Side-chain changes in a minibinder against FliS

FliS is a bacterial secretion chaperone that holds flagellin before its export. The site considered here was a broad, mostly helical surface, with hydrophobic patches interspersed with charged side chains.

The target sequence was: MNGLQAYQRVNAQTSITDADPHKLIQLLYNGALERINMAKARMQAKDYEGKGKLISKAIEIIGGLRGFLDFEKGGDLAVRLESLYDYMERTLFEANLKNDVAKLDEVADLLRSIKEGWDGIREQATAQQQQAV

The starting binder, 89 residues with three helices and a long loop before the third, was: GFSLAEIIERLERWIDGEEDSPEFLAALREVAREAQGRYVGRLRRAIRPAFPPLEEVEEEDEDADDPDRTAERFARRVARARAARRRAQ

Predicted complex (target, then binder):
Amino acid sequence: MNGLQAYQRVNAQTSITDADPHKLIQLLYNGALERINMAKARMQAKDYEGKGKLISKAIEIIGGLRGFLDFEKGGDLAVRLESLYDYMERTLFEANLKNDVAKLDEVADLLRSIKEGWDGIREQATAQQQQAV
Amino acid sequence: GFSLAEIIERLERWIDGEEDSPEFLAALREVAREAQGRYVGRLRRAIRPAFPPLEEVEEEDEDADDPDRTAERFARRVARARAARRRAQ
């Protein structure tokens, strides 16, 4: 617990070798969300070239999340997540085409909702490990 | 190959558009798939309120068999829930 806290809590020092696969997925969610939020600001400022680059990168990150799904272990959850990620990609593509801020917000809300679930896994796992032992 | 620490370090560059190595992406895919598979049971529970299982969703029309329409319905539920939270703040 405290020893794990000493080296696992170095999230503020995430550049060291104490790597965590759960963190990897968090970074993907955050990266996509940041690009969507930045693209919204660029779209509202009519910087369409800058917005397009950001949306294209968000689509690429979400495509990665979709491609990384483990269907053998994930079963129906993986199928549902694939559908959600695919919807997000298509919705971002349409938002980029039509400069539609509401579609950016919709994808961000979906992605944030999934990310909140992912973030809670680490906090729940830590609490259960203390109780189960 | 890439250690997990190297993948995480390079991931930020890839997110910024500064990394395009196919070897990095292959390594990222392998590790990310294992991570998602390892935690899938806990994730299923954590996202259930916003994304209920398909058998718990009322089937009102032809889109019950269409994953795209199911995803759109969930997207609308999430959007409404977040809008309601913003109004309560």
């Amino acid at each position: 617990m405290n020893g794990l806290q000493a080296y696992q809590r170095v999230n503020a020092q995430t550049s060291i070798t104490d790597a965590d696969p759960h963190k990897l997925i968090q970074l993907l969610y955050n990266g996509a969300l940041e690009r969507i939020n930045m693209a919204k600001a660029r779209m509202q400022a009519k910087d369409y070239e800058g917005k397009g680059k950001l949306i294209s990168k968000a689509i690429e990150i979400i495509g990665g999340l979709r491609g990384f799904l483990d269907f053998e272990k994930g079963g129906d959850l993986a199928v549902r997540l694939e559908s959600l990620y695919d919807y997000m990609e298509r919705t971002l593509f349409e938002a980029n085409l039509k400069n539609d801020v509401a579609k950016l917000d919709e994808v961000a809300d979906l992605l944030r909702s999934i990310k909140e679930g992912w973030d809670g896994i680490r906090e729940q796992a830590t609490a259960q490990q203390q109780q189960a032992v | 190959g890439f250690s997990l620490a190297e993948i995480i370090e390079r991931l930020e560059r890839w997110i910024d558009g500064e990394e395009d190595s196919p070897e990095f992406l292959a390594a990222l895919r392998e590790v990310a798939r294992e991570a998602q598979g390892r935690y899938v049971g806990r994730l299923r529970r954590a996202i259930r309120p916003a994304f209920p299982p398909l058998e718990e969703v009322e089937e009102e029309d032809e889109d019950a068999d269409d994953p795209d329409r199911t995803a759109e319905r969930f997207a609308r539920r999430v959007a409404r829930a977040r809008a309601a939270r913003r109004r309560a703040q």

All structures and binding effects described here were computed, and only experiments could confirm them. Each variant was made from the current lead, the best design up to that point, and compared with it.

D16F+R86M left predicted binding about the same. In the binder's first helix, F16 gave up the salt bridge to target R35, suggesting that this pairing was dispensable. Binder R86, in the third helix, had only grazed target D109, and methionine found no lasting partner.

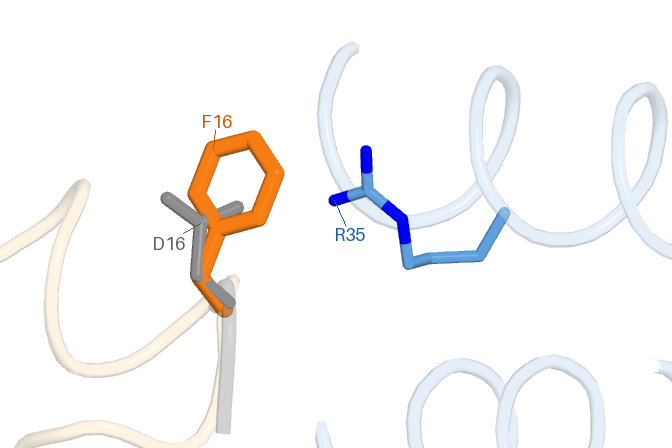
D16F beside target R35, with the old side chain gray, the new one orange and the target blue. Dashes in these pictures mark polar contacts in a single prediction; some don't hold up in repeat predictions, and the text doesn't count them.

L4F+A71F came out far behind in the prediction. In the first helix, F4 traded leucine's contact with target D20 for D18, while in the third, F71 met target S83 instead of Y87. Either ring may have been too bulky for its place.

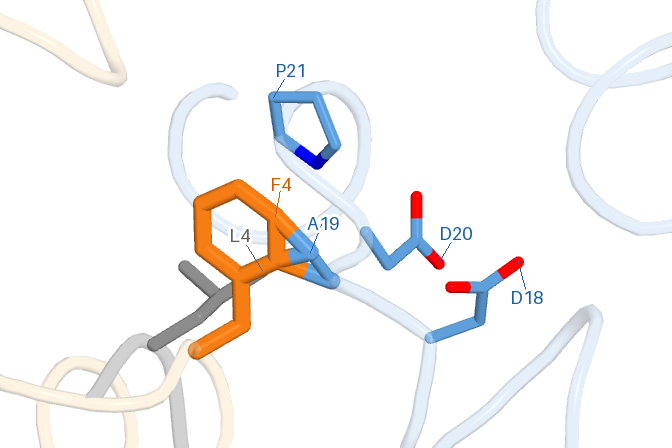
L4F with target D18, A19, D20 and P21.

R29E+R42Y was predicted to be tolerated, with no real gain. Both lay in the second helix, where E29 still leaned on target F68. Y42 kept arginine's contact with target I121, reached Q124 and hydrogen-bonded to Q128, but the wider footprint did not displace the lead.

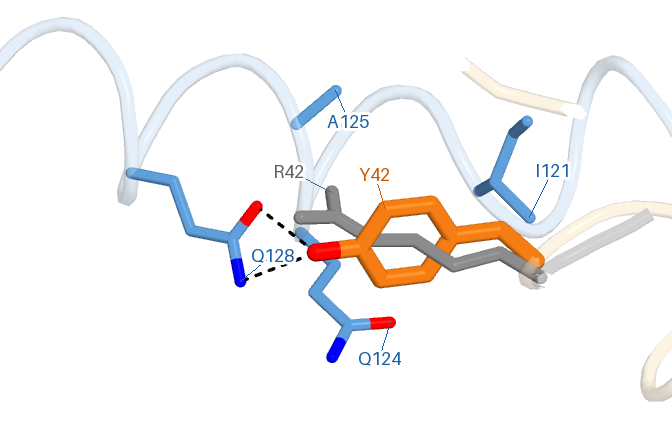
R42Y with target I121, Q124, A125 and Q128.

With L4R+F51H, the modelled interface deteriorated sharply. Binder R4 stayed against target A19 and P21 but left D20. In the loop, H51 lost phenylalanine's contact with target L84, and the backbone hydrogen bond from binder P52 to target R80 vanished. Both mutations put polar groups near nonpolar surfaces, so either could have been responsible.

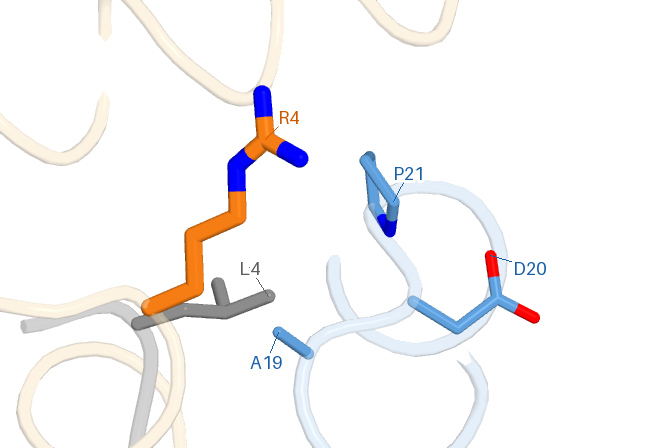
L4R with target A19, D20 and P21.

L28F+L43A was a far poorer predicted binder. In the second helix, L28 had rested against target L24 and F68, and L43 against target L77, G117 and W118. Alanine may have left a hollow, but the complex could not be modelled reliably enough to tell.

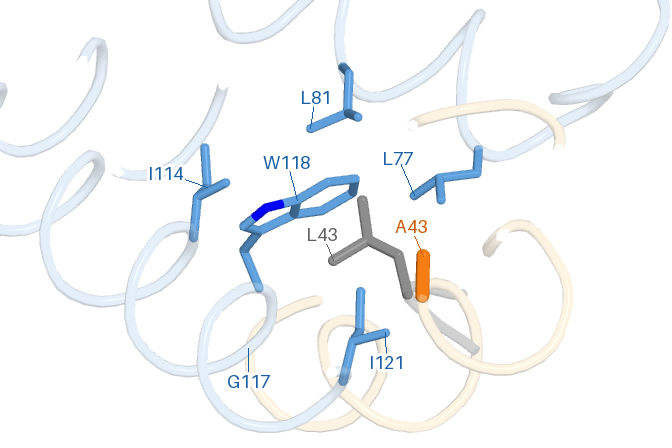
L43A with target L77, L81, I114, G117, W118 and I121.

Predicted binding was weaker for the loop variant P53V+L54I. I54 still touched target R80, but V53 lost proline's faint contact with it, and binder P52 lost its hydrogen bond. Exchanging a rigid proline and a leucine for beta-branched residues may have reshaped the loop.

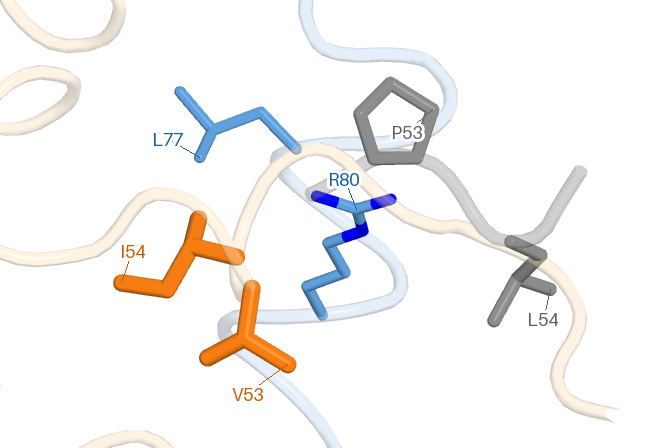
L54I and P53V with target L77 and R80, the old binder superimposed on the new pose.

L11N+I47F came out about level in the prediction. In the first helix, N11 kept target L24 but let go of L27 and L28. In the second, F47 settled against target L77, I114 and G117, which isoleucine had only brushed. A loss and a gain may have cancelled, or neither mattered much.

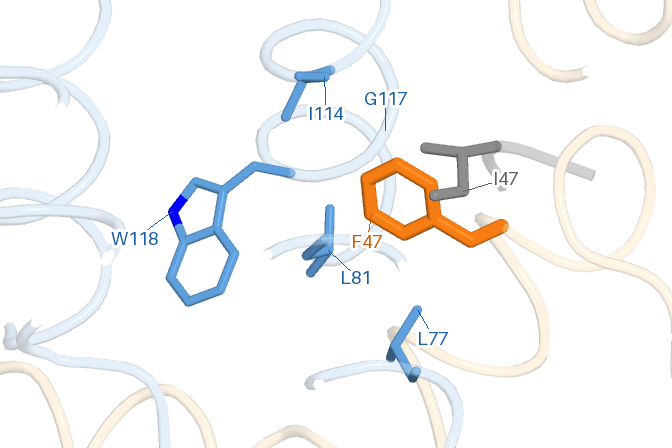
I47F with target L77, L81, I114, G117 and W118.

D16F+F51I was predicted to be damaging. F16 lay against target R35 without the salt bridge, while I51 kept target L84 and added I114 and a backbone hydrogen bond to R80. These contacts did not readily explain the decline, although the earlier tolerance of D16F pointed toward the lost ring at binder position 51.

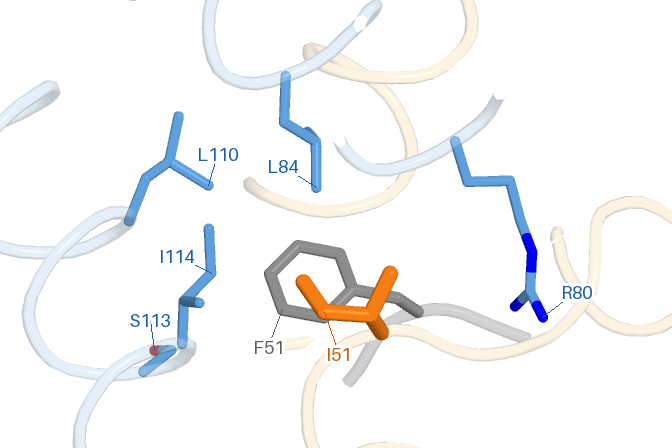
F51I with target R80, L84, L110, S113 and I114.

L28F+V40F made little difference to predicted binding. Binder F28 added target L28 to its neighbours, and F40, also in the second helix, spread beyond target G74 and L77 to L69, D70 and A78. Since F28 was accommodated here, L43A became the likelier cause of the earlier large setback.

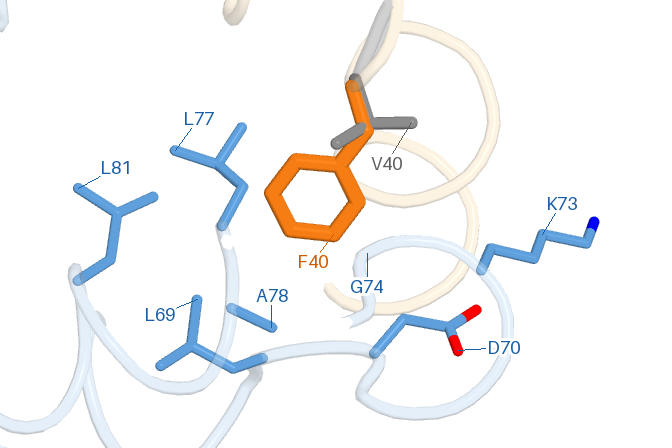
V40F with target L69, D70, K73, G74, L77, A78 and L81.

With L43F+T70V, the modelled interface improved, and this variant became the current lead. F43 kept target G117 and W118 and exchanged L77 for L81 and I121, plausibly because glycine left room for a ring. In the third helix, V70 met target S83, where threonine had made no stable contact. Either mutation, or both, could have supplied the gain.

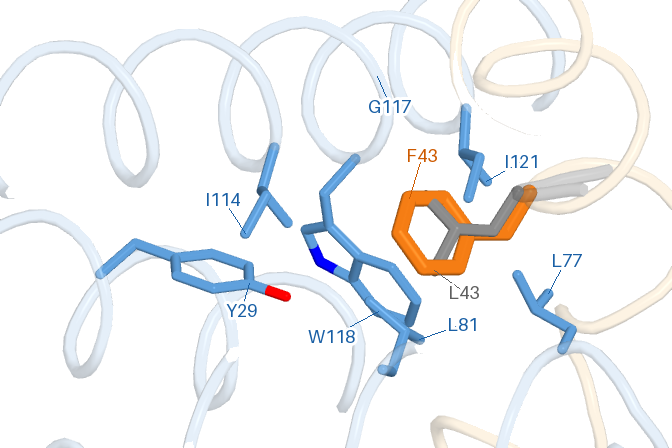
L43F with target Y29, L77, L81, I114, G117, W118 and I121.

A5K+R42Y was essentially neutral in the prediction and was not kept. Binder position 5, in the first helix, engaged the target neither before nor after. Y42 again extended from target I121 to a hydrogen bond with Q128, and again the added reach brought no evident benefit.

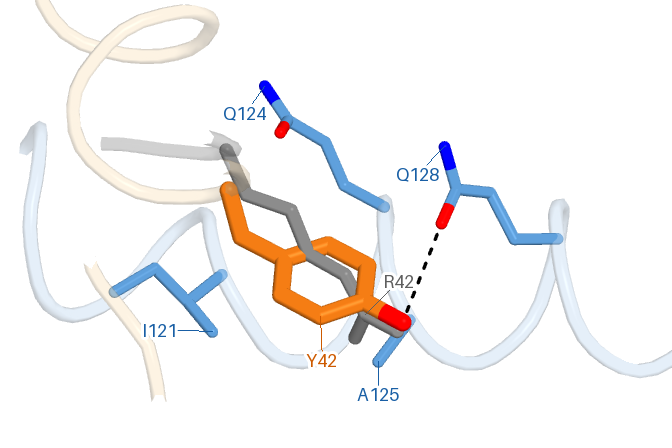
R42Y with target I121, Q124, A125 and Q128.

L4K+P53G made predicted binding much weaker. K4 touched target A19 in place of D20 and P21, and G53 no longer grazed target R80. Binder F51 also slipped from target L77 and L81, and P52 lost its hydrogen bond, as might happen if glycine loosened the loop.

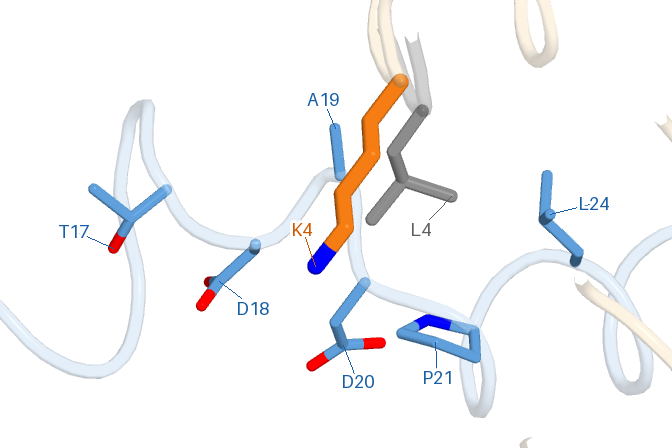
L4K with target T17, D18, A19, D20, P21 and L24.

I47S+L54A fell far behind the current lead in the prediction. Binder I47 had contacted target I114, and L54 had lain along target D76 and R80. Shortening both probably removed support where the second helix gave way to the loop, though the variant's placement was too uncertain to interpret.

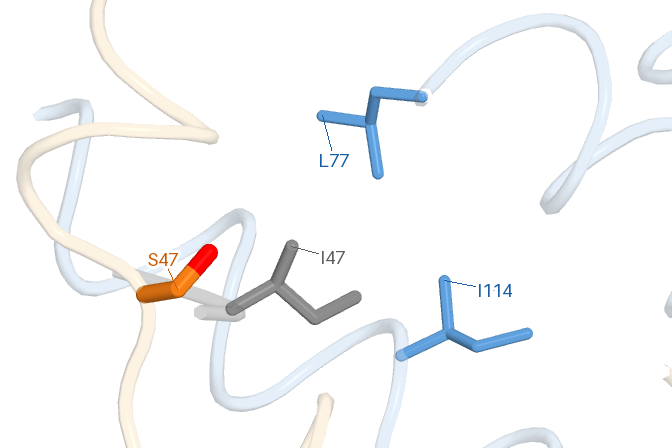
I47S with target L77 and I114.

F51R+V70T was predicted to be severely damaging. Binder F51 had nestled among target L77, R80, L81 and L84, whereas arginine held none of them, presumably being ill suited to a leucine patch beside another positive charge. Restoring binder T70 also removed the contact with target S83.

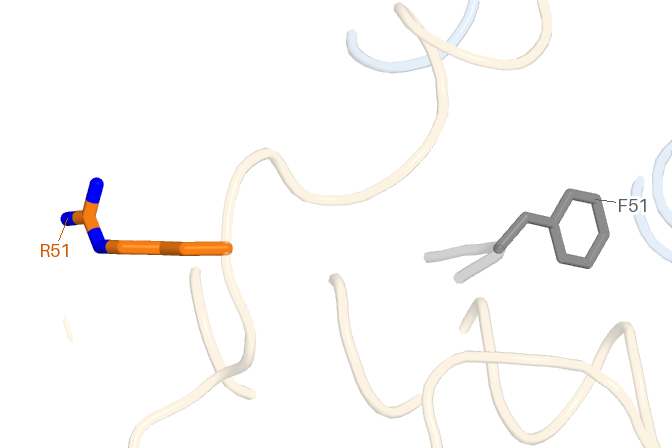
F51R, with the old binder superimposed on the new pose and no target residue near enough to draw.

E12Q+L54R came out ahead in the prediction and became the current lead. R54 replaced leucine's nonpolar contacts with a salt bridge to target D76, despite lying near the like-charged R80. In the first helix, Q12 just reached target R35, where glutamate had no regular partner. Binder D65 also gained contacts with target V79 and S83. The new charge pair was a plausible contributor, but was not tested alone.

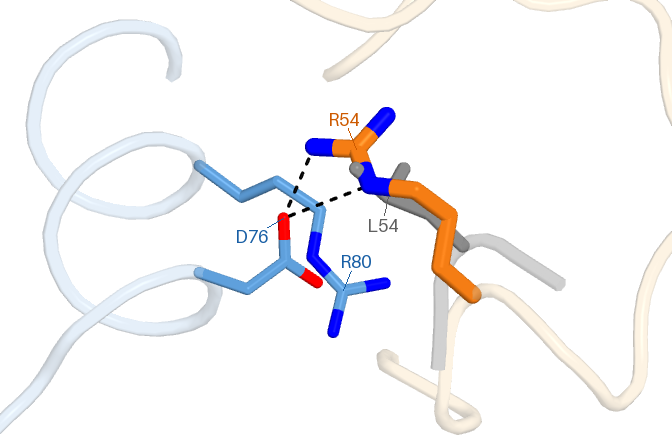
L54R with target D76 and R80.

The modelled interface deteriorated with D16H+F51Y. H16 lost the salt bridge to target R35, while Y51 hydrogen-bonded to the backbone of target R80 but lost L81. Accommodating the hydroxyl may have drawn the ring partly off its hydrophobic seat, though H16 could also have contributed.

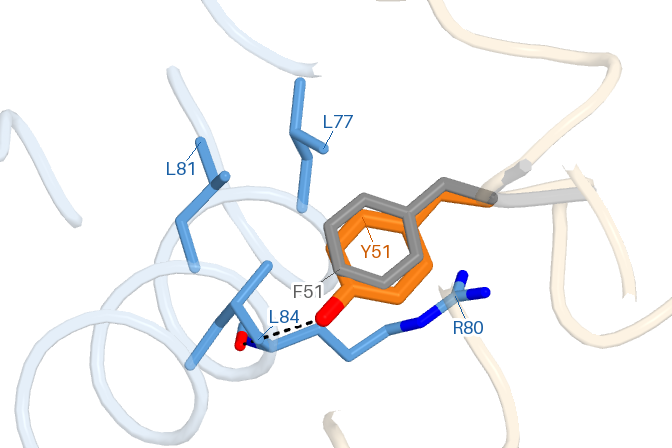
F51Y with target L77, R80, L81 and L84.

L28A+F74I gave a poorer predicted binder. A28 lost target F68 and scarcely reached L24. In the third helix, I74 retained target L84 but gave up L110, S113 and I114. Both smaller side chains covered less hydrophobic surface, which probably accounted for the decline.

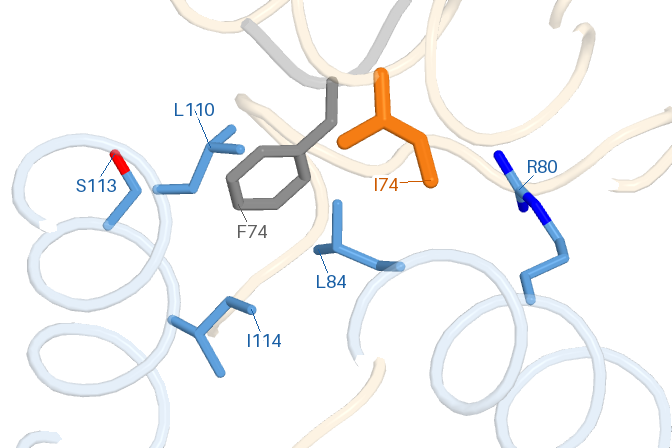
F74I with target R80, L84, L110, S113 and I114.

For F43L+F51L, predicted binding was far weaker. L43 shifted from target I121 back to L77, and L51 disengaged from the target altogether. Leucine is hydrophobic too, so the size and flat shape of phenylalanine seemed to matter at one or both positions.

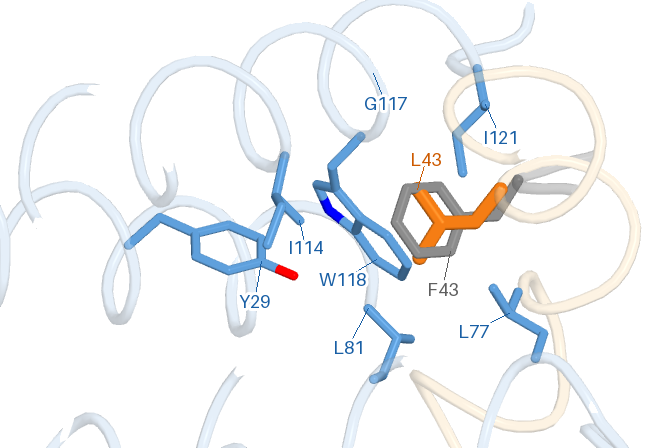
F43L with target Y29, L77, L81, I114, G117, W118 and I121.

L11A+A75K was predicted to be advantageous and was carried forward. In the third helix, A75 had hardly reached target L110, whereas lysine laid its aliphatic stem against it and formed a salt bridge with target E106. A11 withdrew from target L27 and L28, but binder I15 took up both, which may have made the smaller side chain affordable.

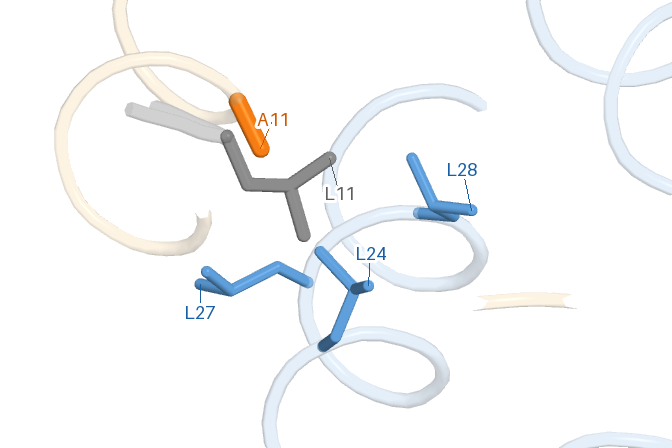
L11A with target L24, L27 and L28.

That variant was the best overall. It carried L11A+E12Q+L43F+L54R+T70V+A75K and was a far better predicted binder than the start, with a confidently modelled interface.

Its sequence was: GFSLAEIIERAQRWIDGEEDSPEFLAALREVAREAQGRYVGRFRRAIRPAFPPREEVEEEDEDADDPDRVAERFKRRVARARAARRRAQ

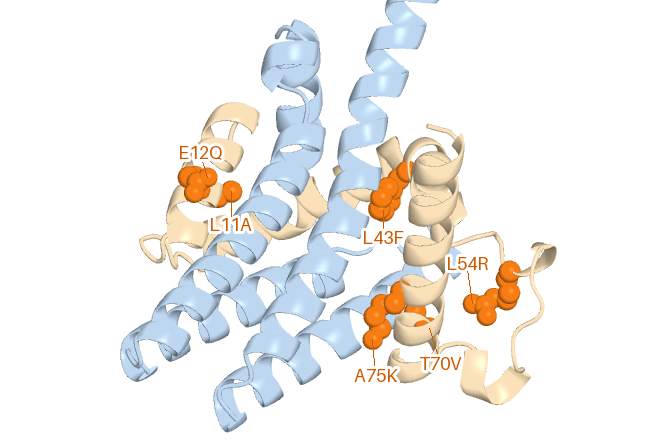
The final complex, with the target pale blue, the binder pale orange and side chains that differ from the start as orange spheres.

Taken together, the predictions favored an aromatic centre on the binder: F43 against target G117, W118 and I121, F51 among target L77, L81 and L84, and F74 over target L84, L110 and I114. Every variant replacing F51 fell behind, even with tyrosine or leucine. Around this centre, they favored keeping leucine at binder position 4, beside target P21, and sizeable hydrophobic residues at positions 28 and 47. Binder V70 near target S83 accompanied a gain, as did long, positive side chains near target acids, K75 by E106 and R54 by D76, although the latter salt bridge did not persist in the final model.

Because mutations came in pairs, these assignments remained inferences. The predictions argued against replacing binder L4, F51 or the loop proline P53, and against shrinking positions 28, 43, 47, 54 or 74. They were more permissive at binder positions 11, 29, 40 and 42, and an extra ring or hydrogen bond was not in itself enough to strengthen predicted binding.